# Fitting a nanobody to a helical CHAD domain surface

The helical site on this CHAD domain-containing protein from Herbaspirillum poses a problem of mixed chemistry. Small and hydrophobic side chains lie among acidic and basic ones, so a binder must cover nonpolar surface without stranding charges away from water or a partner.

Target sequence: MERRRALLDSLVALKGAHEQATVVLSGIMIDAVRASKGSGAVPQVKAMRAYRKAIKTLKIQCLQVEMVLAELDKPGLPE

Starting nanobody: QVQLVESGGGLVQAGDSLRLSCAASGRTFGNYAMGWFRQALGKEREFVAVIIWAYDRTYYTDSVKGRFTISRDNAKNTVYLQMNSLKPEDTAVYYCARIPEPYLDDDKIEVIDPYWGQGTQVTVSS

A model of the two together, with the target as the first chain:
């Protein structure tokens, strides 16, 4: 029970990190498409910094899920 | 599950100001796009404004630019729509939305899989 709850929690966090990265990239793409048509400014540098931060968080959450899965593979641990 | 609770609607006169609030409750990982849509009687729901939470990038439909301002309060997990210089054509039900993916389609901001609030009525009389 406790170990399976930890897995669900880690996957929820991973899903959140993925959604954050998606939203930031969407904003960058909207600005890029508008700029290519001459109807808006290029994406802001701070948008790329926010994307890089979102990617770092996503990598951390992937590692967290990996560690939780590795703990579930250990023999003799209570479930 | 996210719950979105809008407030601040009402009946006002042309030229007045009104501030809508949308409080998000439940589990959020607070770096989404949040926004406002509106639906006038007999019309389809239309985009009004969106803010990308991570770096405060905002977008507005042309008819409200310079009059409406979307903003957020991270501590309260709340997004606001400040509506100034209200016109009768702004009369509509205003919906708050959590937007996992905004995108551009033919120069219009569109959304994929939005999570909608219940709506709040704004009525602007002449």
């Amino acid at each position: 029970m406790e170990r399976r709850r930890a897995l669900l929690d880690s996957l929820v966090a991973l899903k959140g990190a993925h959604e954050q990265a998606t939203v930031v990239l969407s904003g960058i793409m909207i600005d890029a498409v508008r700029a290519s048509k001459g109807s808006g400014a290029v994406p802001q540098v701070k948008a790329m910094r926010a994307y890089r931060k979102a990617i770092k968080t996503l990598k951390i959450q992937c590692l967290q899920v990996e560690m939780v899965l590795a703990e579930l593979d250990k023999p003799g641990l209570p479930e | 599950q996210v719950q979105l609770v809008e407030s601040g609607g009402g009946l006002v006169q042309a030229g007045d100001s009104l501030r809508l609030s949308c409080a998000a409750s439940g589990r959020t990982f607070g770096n989404y796009a949040m926004g406002w849509f509106r639906q006038a009687l007999g019309k389809e729901r239309e985009f009004v404004a969106v803010i990308i939470w991570a770096y405060d990038r905002t977008y507005y439909t042309d008819s409200v630019k310079g009059r409406f301002t979307i903003s957020r309060d991270n501590a309260k997990n709340t997004v606001y729509l400040q509506m100034n210089s209200l016109k009768p054509e702004d009369t509509a039900v205003y919906y708050c939305a959590r937007i996992p993916e905004p995108y551009l389609d033919d120069d219009k901001i569109e959304v994929i899989d939005p999570y909608w609030g219940q709506g709040t009525q704004v009525t602007v009389s002449s």

All structures and outcomes here come from computation, and no affinity has been measured. Numbering is sequential along each chain, not an antibody scheme. Each variant is built from and compared with the baseline, the best design so far. Mutations are always in the binder, whose binding loops are CDR1, CDR2 and CDR3.

## CDR1, CDR2 and the central helix

In the Y32L/Y55D variant, predicted recognition of the target is far poorer than in the baseline. Tyr32 in CDR1 normally rests against target Glu19, and Tyr55 in CDR2 against target Lys46, Ala47 and Ala50. Aspartate seems a poor cover for alanines, but the variant cannot be placed reliably, and either mutation could be responsible.

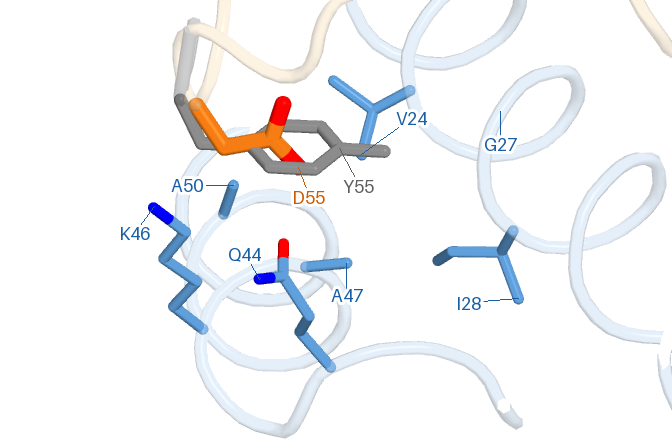
Y55D laid onto the earlier pose near target Lys46, Ala47 and Ala50, with the old side chain gray, the new one orange and target residues blue. Only one of the repeated predictions is pictured each time, with dashes for its possible hydrogen bonds; the text goes by what most predictions agree on, which may be fewer bonds.

For Y32N/Y59N, we'd expect much weaker binding than the baseline's. Tyr59 in CDR2 lies against target Ile30 and Asp31 and hydrogen-bonds to Asp31 and the Gly27 backbone. Asparagine is polar but probably too short to do all this. Position 32 changes too, and no trustworthy complex emerges to separate the effects.

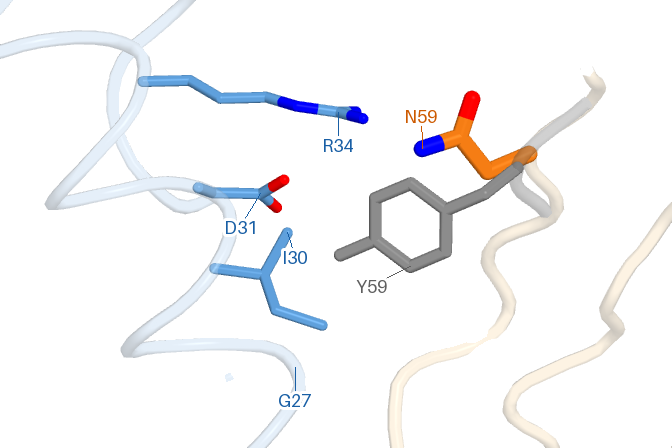
Y59N laid onto the earlier pose, beside target Gly27, Ile30 and Asp31.

I52V/P100G is expected to leave affinity about intact, and the baseline stays. Valine in CDR2 keeps isoleucine's contact with target Val23, while CDR3 position 100 only grazes the helix as either proline or glycine. Binder Phe29 loses target Val12 and Tyr32 loses Glu19, apparently at little net cost.

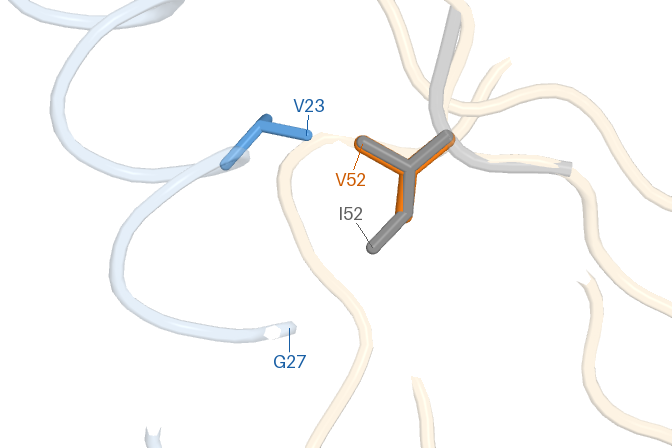
I52V beside target Val23 and Gly27.

Swapped into the baseline, Y32K severely impairs predicted binding. This lone mutation shows that position 32 matters. Lysine might seem a natural partner for target Glu19, yet the binder finds no dependable placement. A flexible, charged chain probably cannot replace the ring's broad surface.

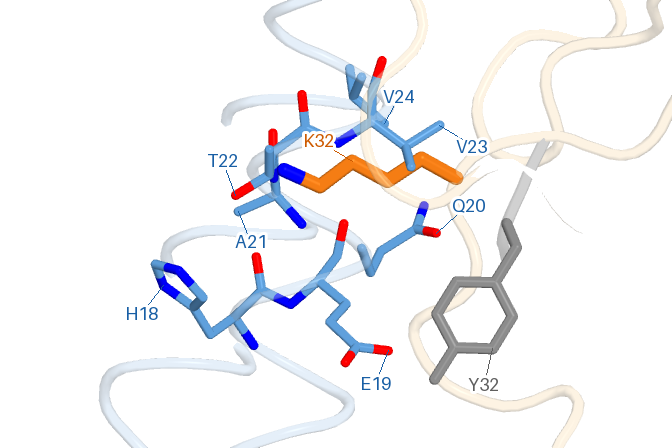
Y32K laid onto the earlier pose, near target Glu19, Gln20 and Val23.

## CDR3 and the positions behind the contact surface

In P100H/P102M, modelled recognition is greatly improved, and this becomes the baseline. Where Pro100 only brushed the helix, His100 lies against target Glu19 and forms a backbone-to-backbone hydrogen bond with Val23. Met102 keeps proline's contact with target Ser26, adds a backbone hydrogen bond to it and reaches Ile30. Binder Asp107 trades its salt bridge with target Lys37 for one with Arg34, while Phe29 and Ile52 release target Val12 and Val23.

Replacing proline frees a backbone NH and loosens the loop, which may help CDR3 settle along the helix. Glycine at 100 brought no gain alongside I52V, so side chains may matter too. Neither mutation can take sole credit.

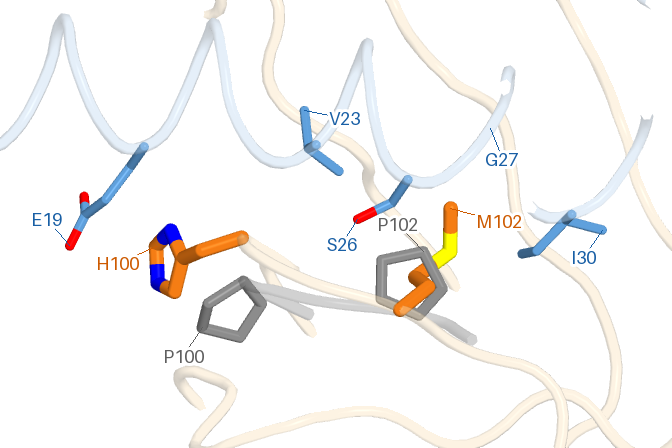
P100H and P102M along target Glu19, Val23, Ser26 and Ile30.

For W53L, we'd expect stronger binding than the baseline's, and it is carried forward. Neither tryptophan nor leucine at this CDR2 position touches the target consistently. However, Tyr32 gains a hydrogen bond to target Glu19 and Tyr55 reaches target Val24. The benefit looks indirect, perhaps because less bulk lets the neighbouring loops adjust.

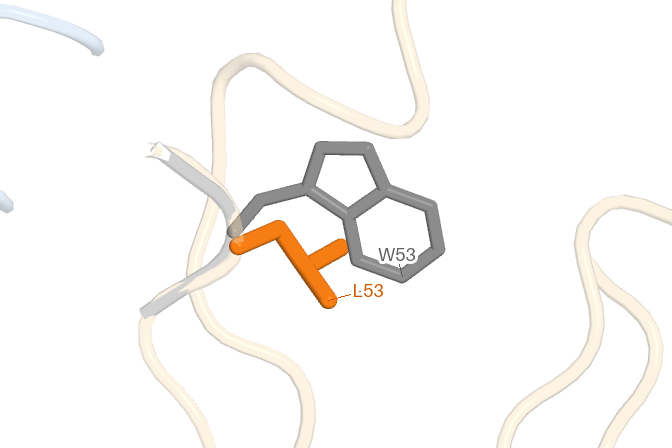
W53L, with no target residue close enough to be drawn.

A33G/E110K is expected to raise affinity, and both mutations join the baseline. CDR1 position 33 skims target Val23 before and after, and CDR3 position 110 makes no lasting target contact. Binder Asn31 exchanges its packing against target Gln20 for a backbone hydrogen bond, and Tyr32 now leans on Gln20. Glycine may let CDR1 reseat, though the charge reversal could also contribute.

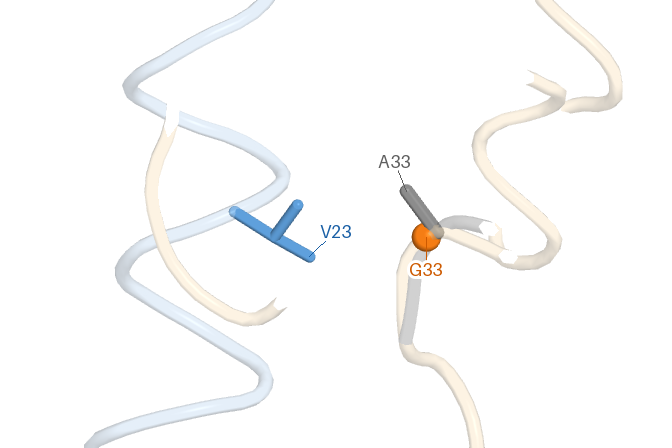
A33G next to target Val23.

## The CDR2 tip and its surroundings

Introducing N31F/Y55T impairs predicted binding. Phe31 preserves the backbone hydrogen bond to target Gln20. Thr55 keeps the backbone bond to target Lys46 and the contact with Ala47, but no longer covers Val24, Lys46 or Ala50. That shrunken footprint is a plausible cause, although phenylalanine may share the blame.

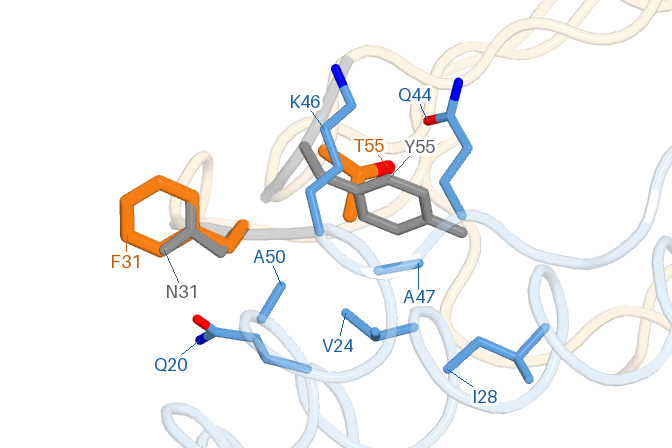
N31F and Y55T with target Gln20, Val24, Lys46, Ala47 and Ala50.

In A54V/R57P, computed recognition is far poorer than in the baseline. Val54 meets target Val24 more fully than alanine did, but Pro57 gives up arginine's salt bridge to target Asp31. Tyr32 also loses target Glu19, which pairs with binder Arg98 instead. The missing bridge and a proline-distorted CDR2 are both reasonable suspects, as is crowding by valine.

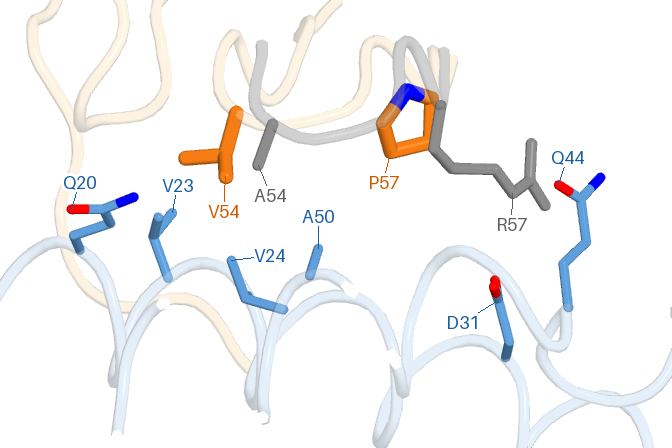
A54V and R57P with target Val24, Asp31 and Ala50.

For A54G/I99T, we'd expect much weaker binding. Position 54 loses a marginal touch on target Val24, CDR3 position 99 still only grazes Val23, and binder Asn31 gains packing against target Gln20 and Val24. These contacts do not explain so large a drop.

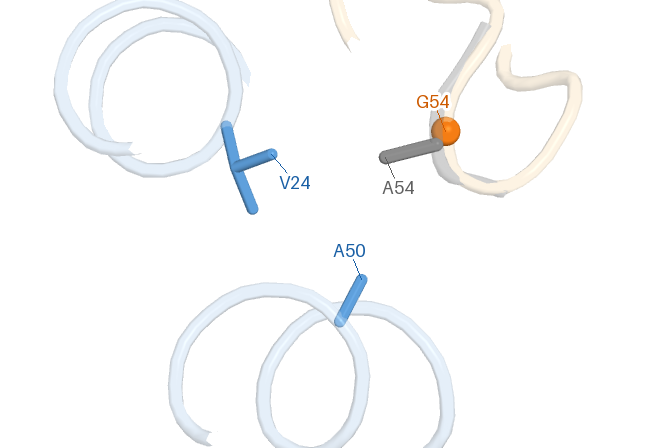
A54G near target Val24 and Ala50.

## Around Glu19, Val23 and Val24 of the target

Y32R/Y59I is expected to lower affinity sharply. Arginine replaces the ring that now lies over target Glu19 and Gln20, while isoleucine cannot supply Tyr59's hydrogen bonds to target Gly27 and Asp31. The complex is too uncertain to interpret, but the result echoes Y32K: a positive charge at 32 appears to be no substitute for tyrosine.

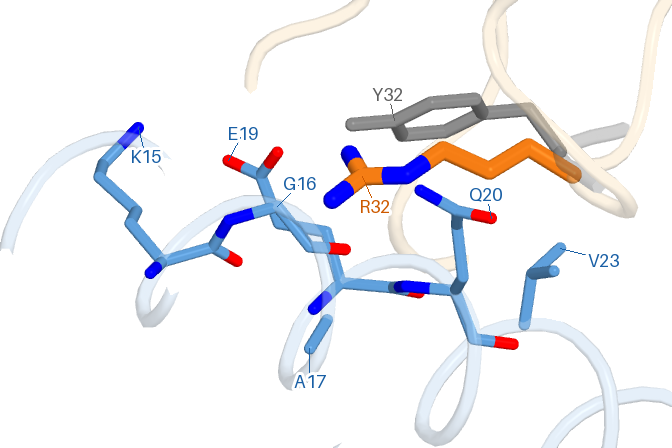
Y32R laid onto the earlier pose, near target Glu19, Gln20 and Val23.

Swapped into the baseline, G33L/Y103G badly impairs modelled binding. Leu33 makes fuller contact with target Val23, and CDR3 position 103 remains at the fringe of target Ile30. Meanwhile, Asn31 loses its bond to target Gln20 and Tyr32 leaves Glu19. Leucine may wedge CDR1 away from the helix, although losing Tyr103 could also unsettle CDR3.

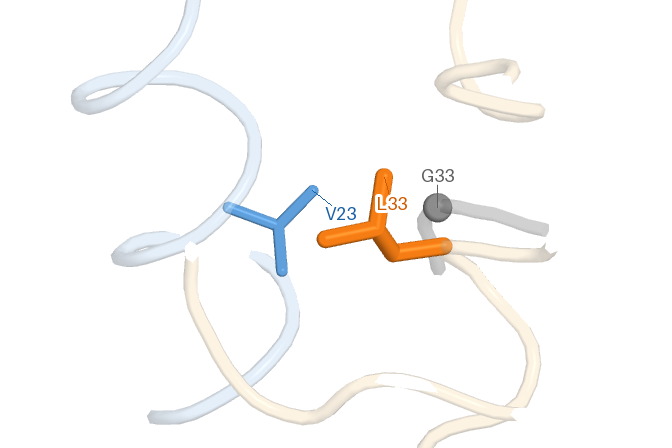
G33L against target Val23.

In Y55G/I99V, predicted recognition is far poorer. Val99 skims target Val23 as isoleucine did, but Gly55 abandons target Val24, Lys46, Ala47 and Ala50 altogether. Hydrogen bonds to target Glu19, Gln20 and Arg34 also disappear. Binder Leu53 moves onto Val24, among other new contacts, without making up the loss. Removing the ring seems the likelier cause.

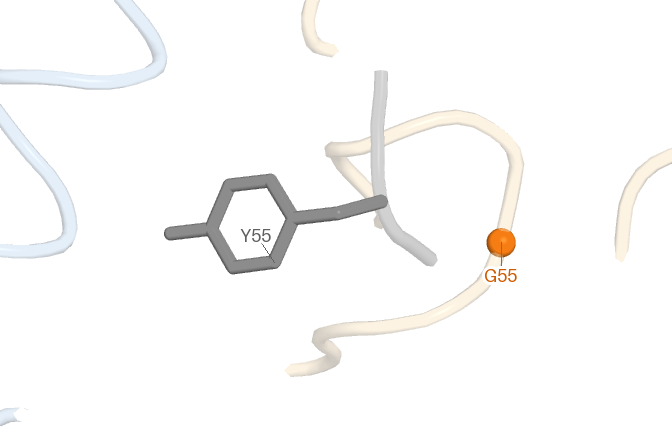
Y55G, with the old binder laid onto the new pose and no target residue close enough to be drawn.

For Y55L/H100N, we'd expect binding to be much weaker than the baseline's. Leu55 keeps target Val24 and Ala47 and adds Gly27 and Ile28, but loses Lys46 and Ala50. Asn100 retains histidine's contacts, while Tyr32 loses its hydrogen bond to target Glu19. Hydrophobicity alone may be insufficient at 55, though H100N is not ruled out.

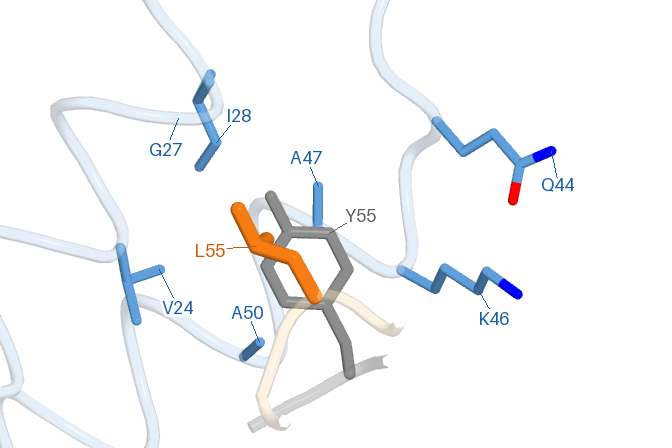
Y55L among target Val24, Gly27, Ile28, Lys46, Ala47 and Ala50.

## CDR3 and the two target helices

D107S is expected to leave affinity essentially intact, and the baseline keeps aspartate. Serine only brushes target Arg34, giving up both the salt bridge and the backbone hydrogen bond. A charge pair at the edge of an interface competes with water, which may explain why this one is worth so little.

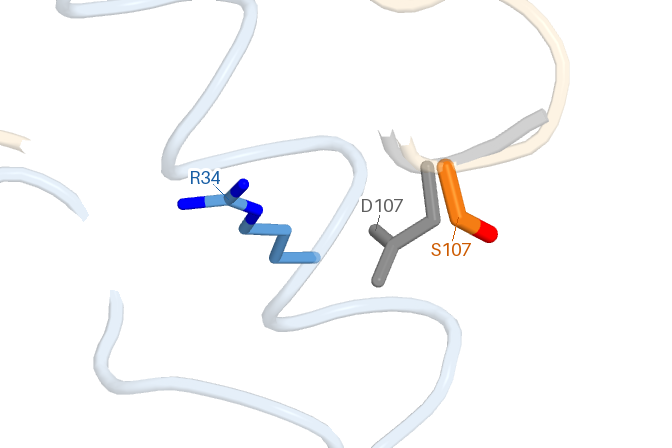
D107S beside target Arg34.

Introducing Y55T/L104N severely impairs predicted binding, leaving no credible arrangement of the complex. Leu104 in CDR3 normally nestles against target Ile30, Val33 and Arg34, a largely nonpolar surface that should suit asparagine poorly. Y55T did less harm when paired with N31F, which suggests a cost from L104N without isolating it.

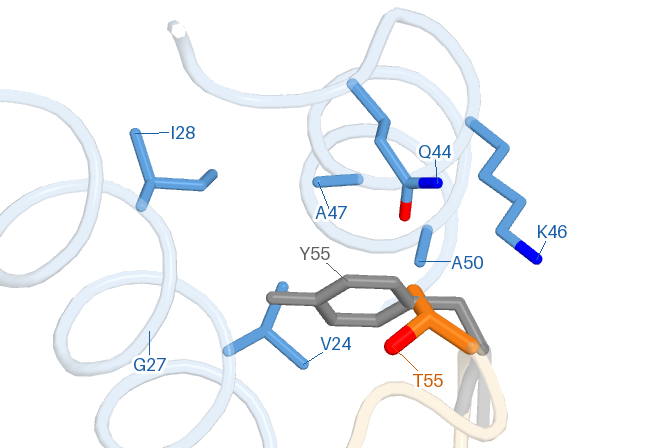
Y55T laid onto the earlier pose, near target Val24, Lys46, Ala47 and Ala50.

In Y55Q/D107N, computed recognition is poorer than in the baseline. Gln55 reaches target Ala47 and Ala50 but loses Val24 and Lys46, and Asn107 hardly meets target Arg34. Since D107S shed the same Arg34 interactions harmlessly, the lost tyrosine is the more probable explanation.

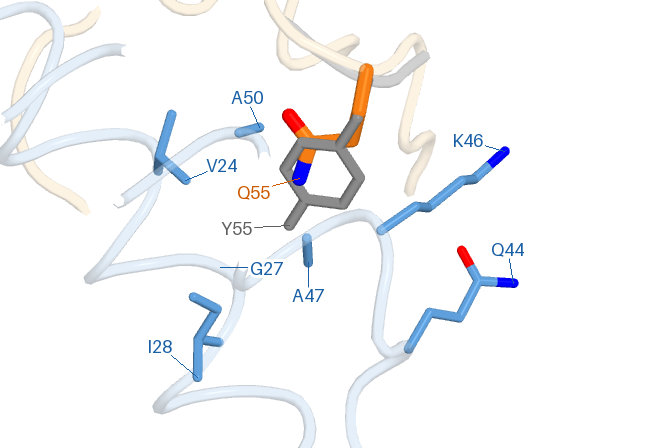
Y55Q near target Val24, Lys46, Ala47 and Ala50.

For I99V, we'd expect binding on par with the baseline's, which is retained. Both side chains only glance off target Val23. This neutral result points to Y55G as the main source of the large loss in Y55G/I99V.

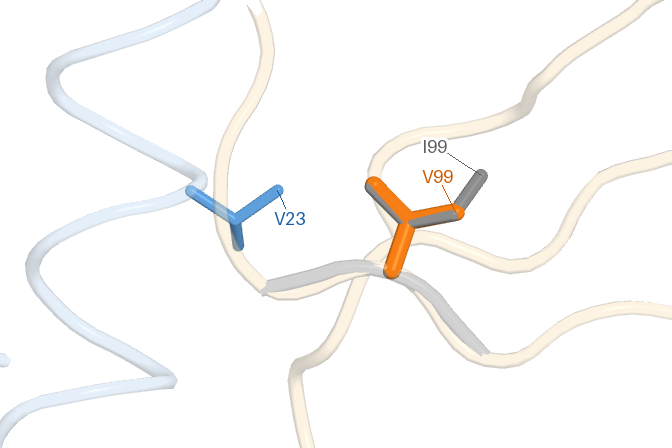
I99V beside target Val23.

## What the target wants from a binder

The best design carries A33G/W53L/P100H/P102M/E110K. It ranks far above the starting nanobody in predicted binding, and its interface is modelled with confidence.

Final sequence: QVQLVESGGGLVQAGDSLRLSCAASGRTFGNYGMGWFRQALGKEREFVAVIILAYDRTYYTDSVKGRFTISRDNAKNTVYLQMNSLKPEDTAVYYCARIHEMYLDDDKIKVIDPYWGQGTQVTVSS

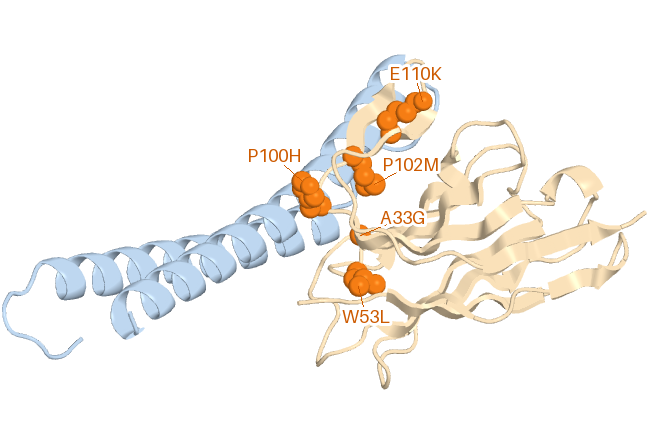
The whole final complex, with the target pale blue, the binder pale orange and side chains that differ from the start as orange spheres.

The predictions favor tyrosine at binder position 32, against target Glu19 and Gln20, and at 55, bridging target Val24 and the helix bearing Lys46, Ala47 and Ala50. Every variant that replaces either ring fares worse. They also favor keeping Tyr59 and Arg57 at target Asp31 and a hydrophobic Leu104 at Ile30 and Val33, although these are only ever changed in pairs of mutations.

In CDR3, His100 and Met102 together are preferred to prolines, laying the loop along the helix with backbone hydrogen bonds to target Val23 and Ser26. Behind the contact surface, the models favor leucine over tryptophan at 53, and Gly33 together with Lys110. Position 99 tolerates valine, and the salt bridge from 107 appears dispensable.

The changes to avoid are a positive charge in place of Tyr32, smaller side chains at 55 and, less certainly, bulk at 33 or proline at 57. Added hydrophobic contact does not appear to pay when it comes with the loss of Tyr32's hold on target Glu19.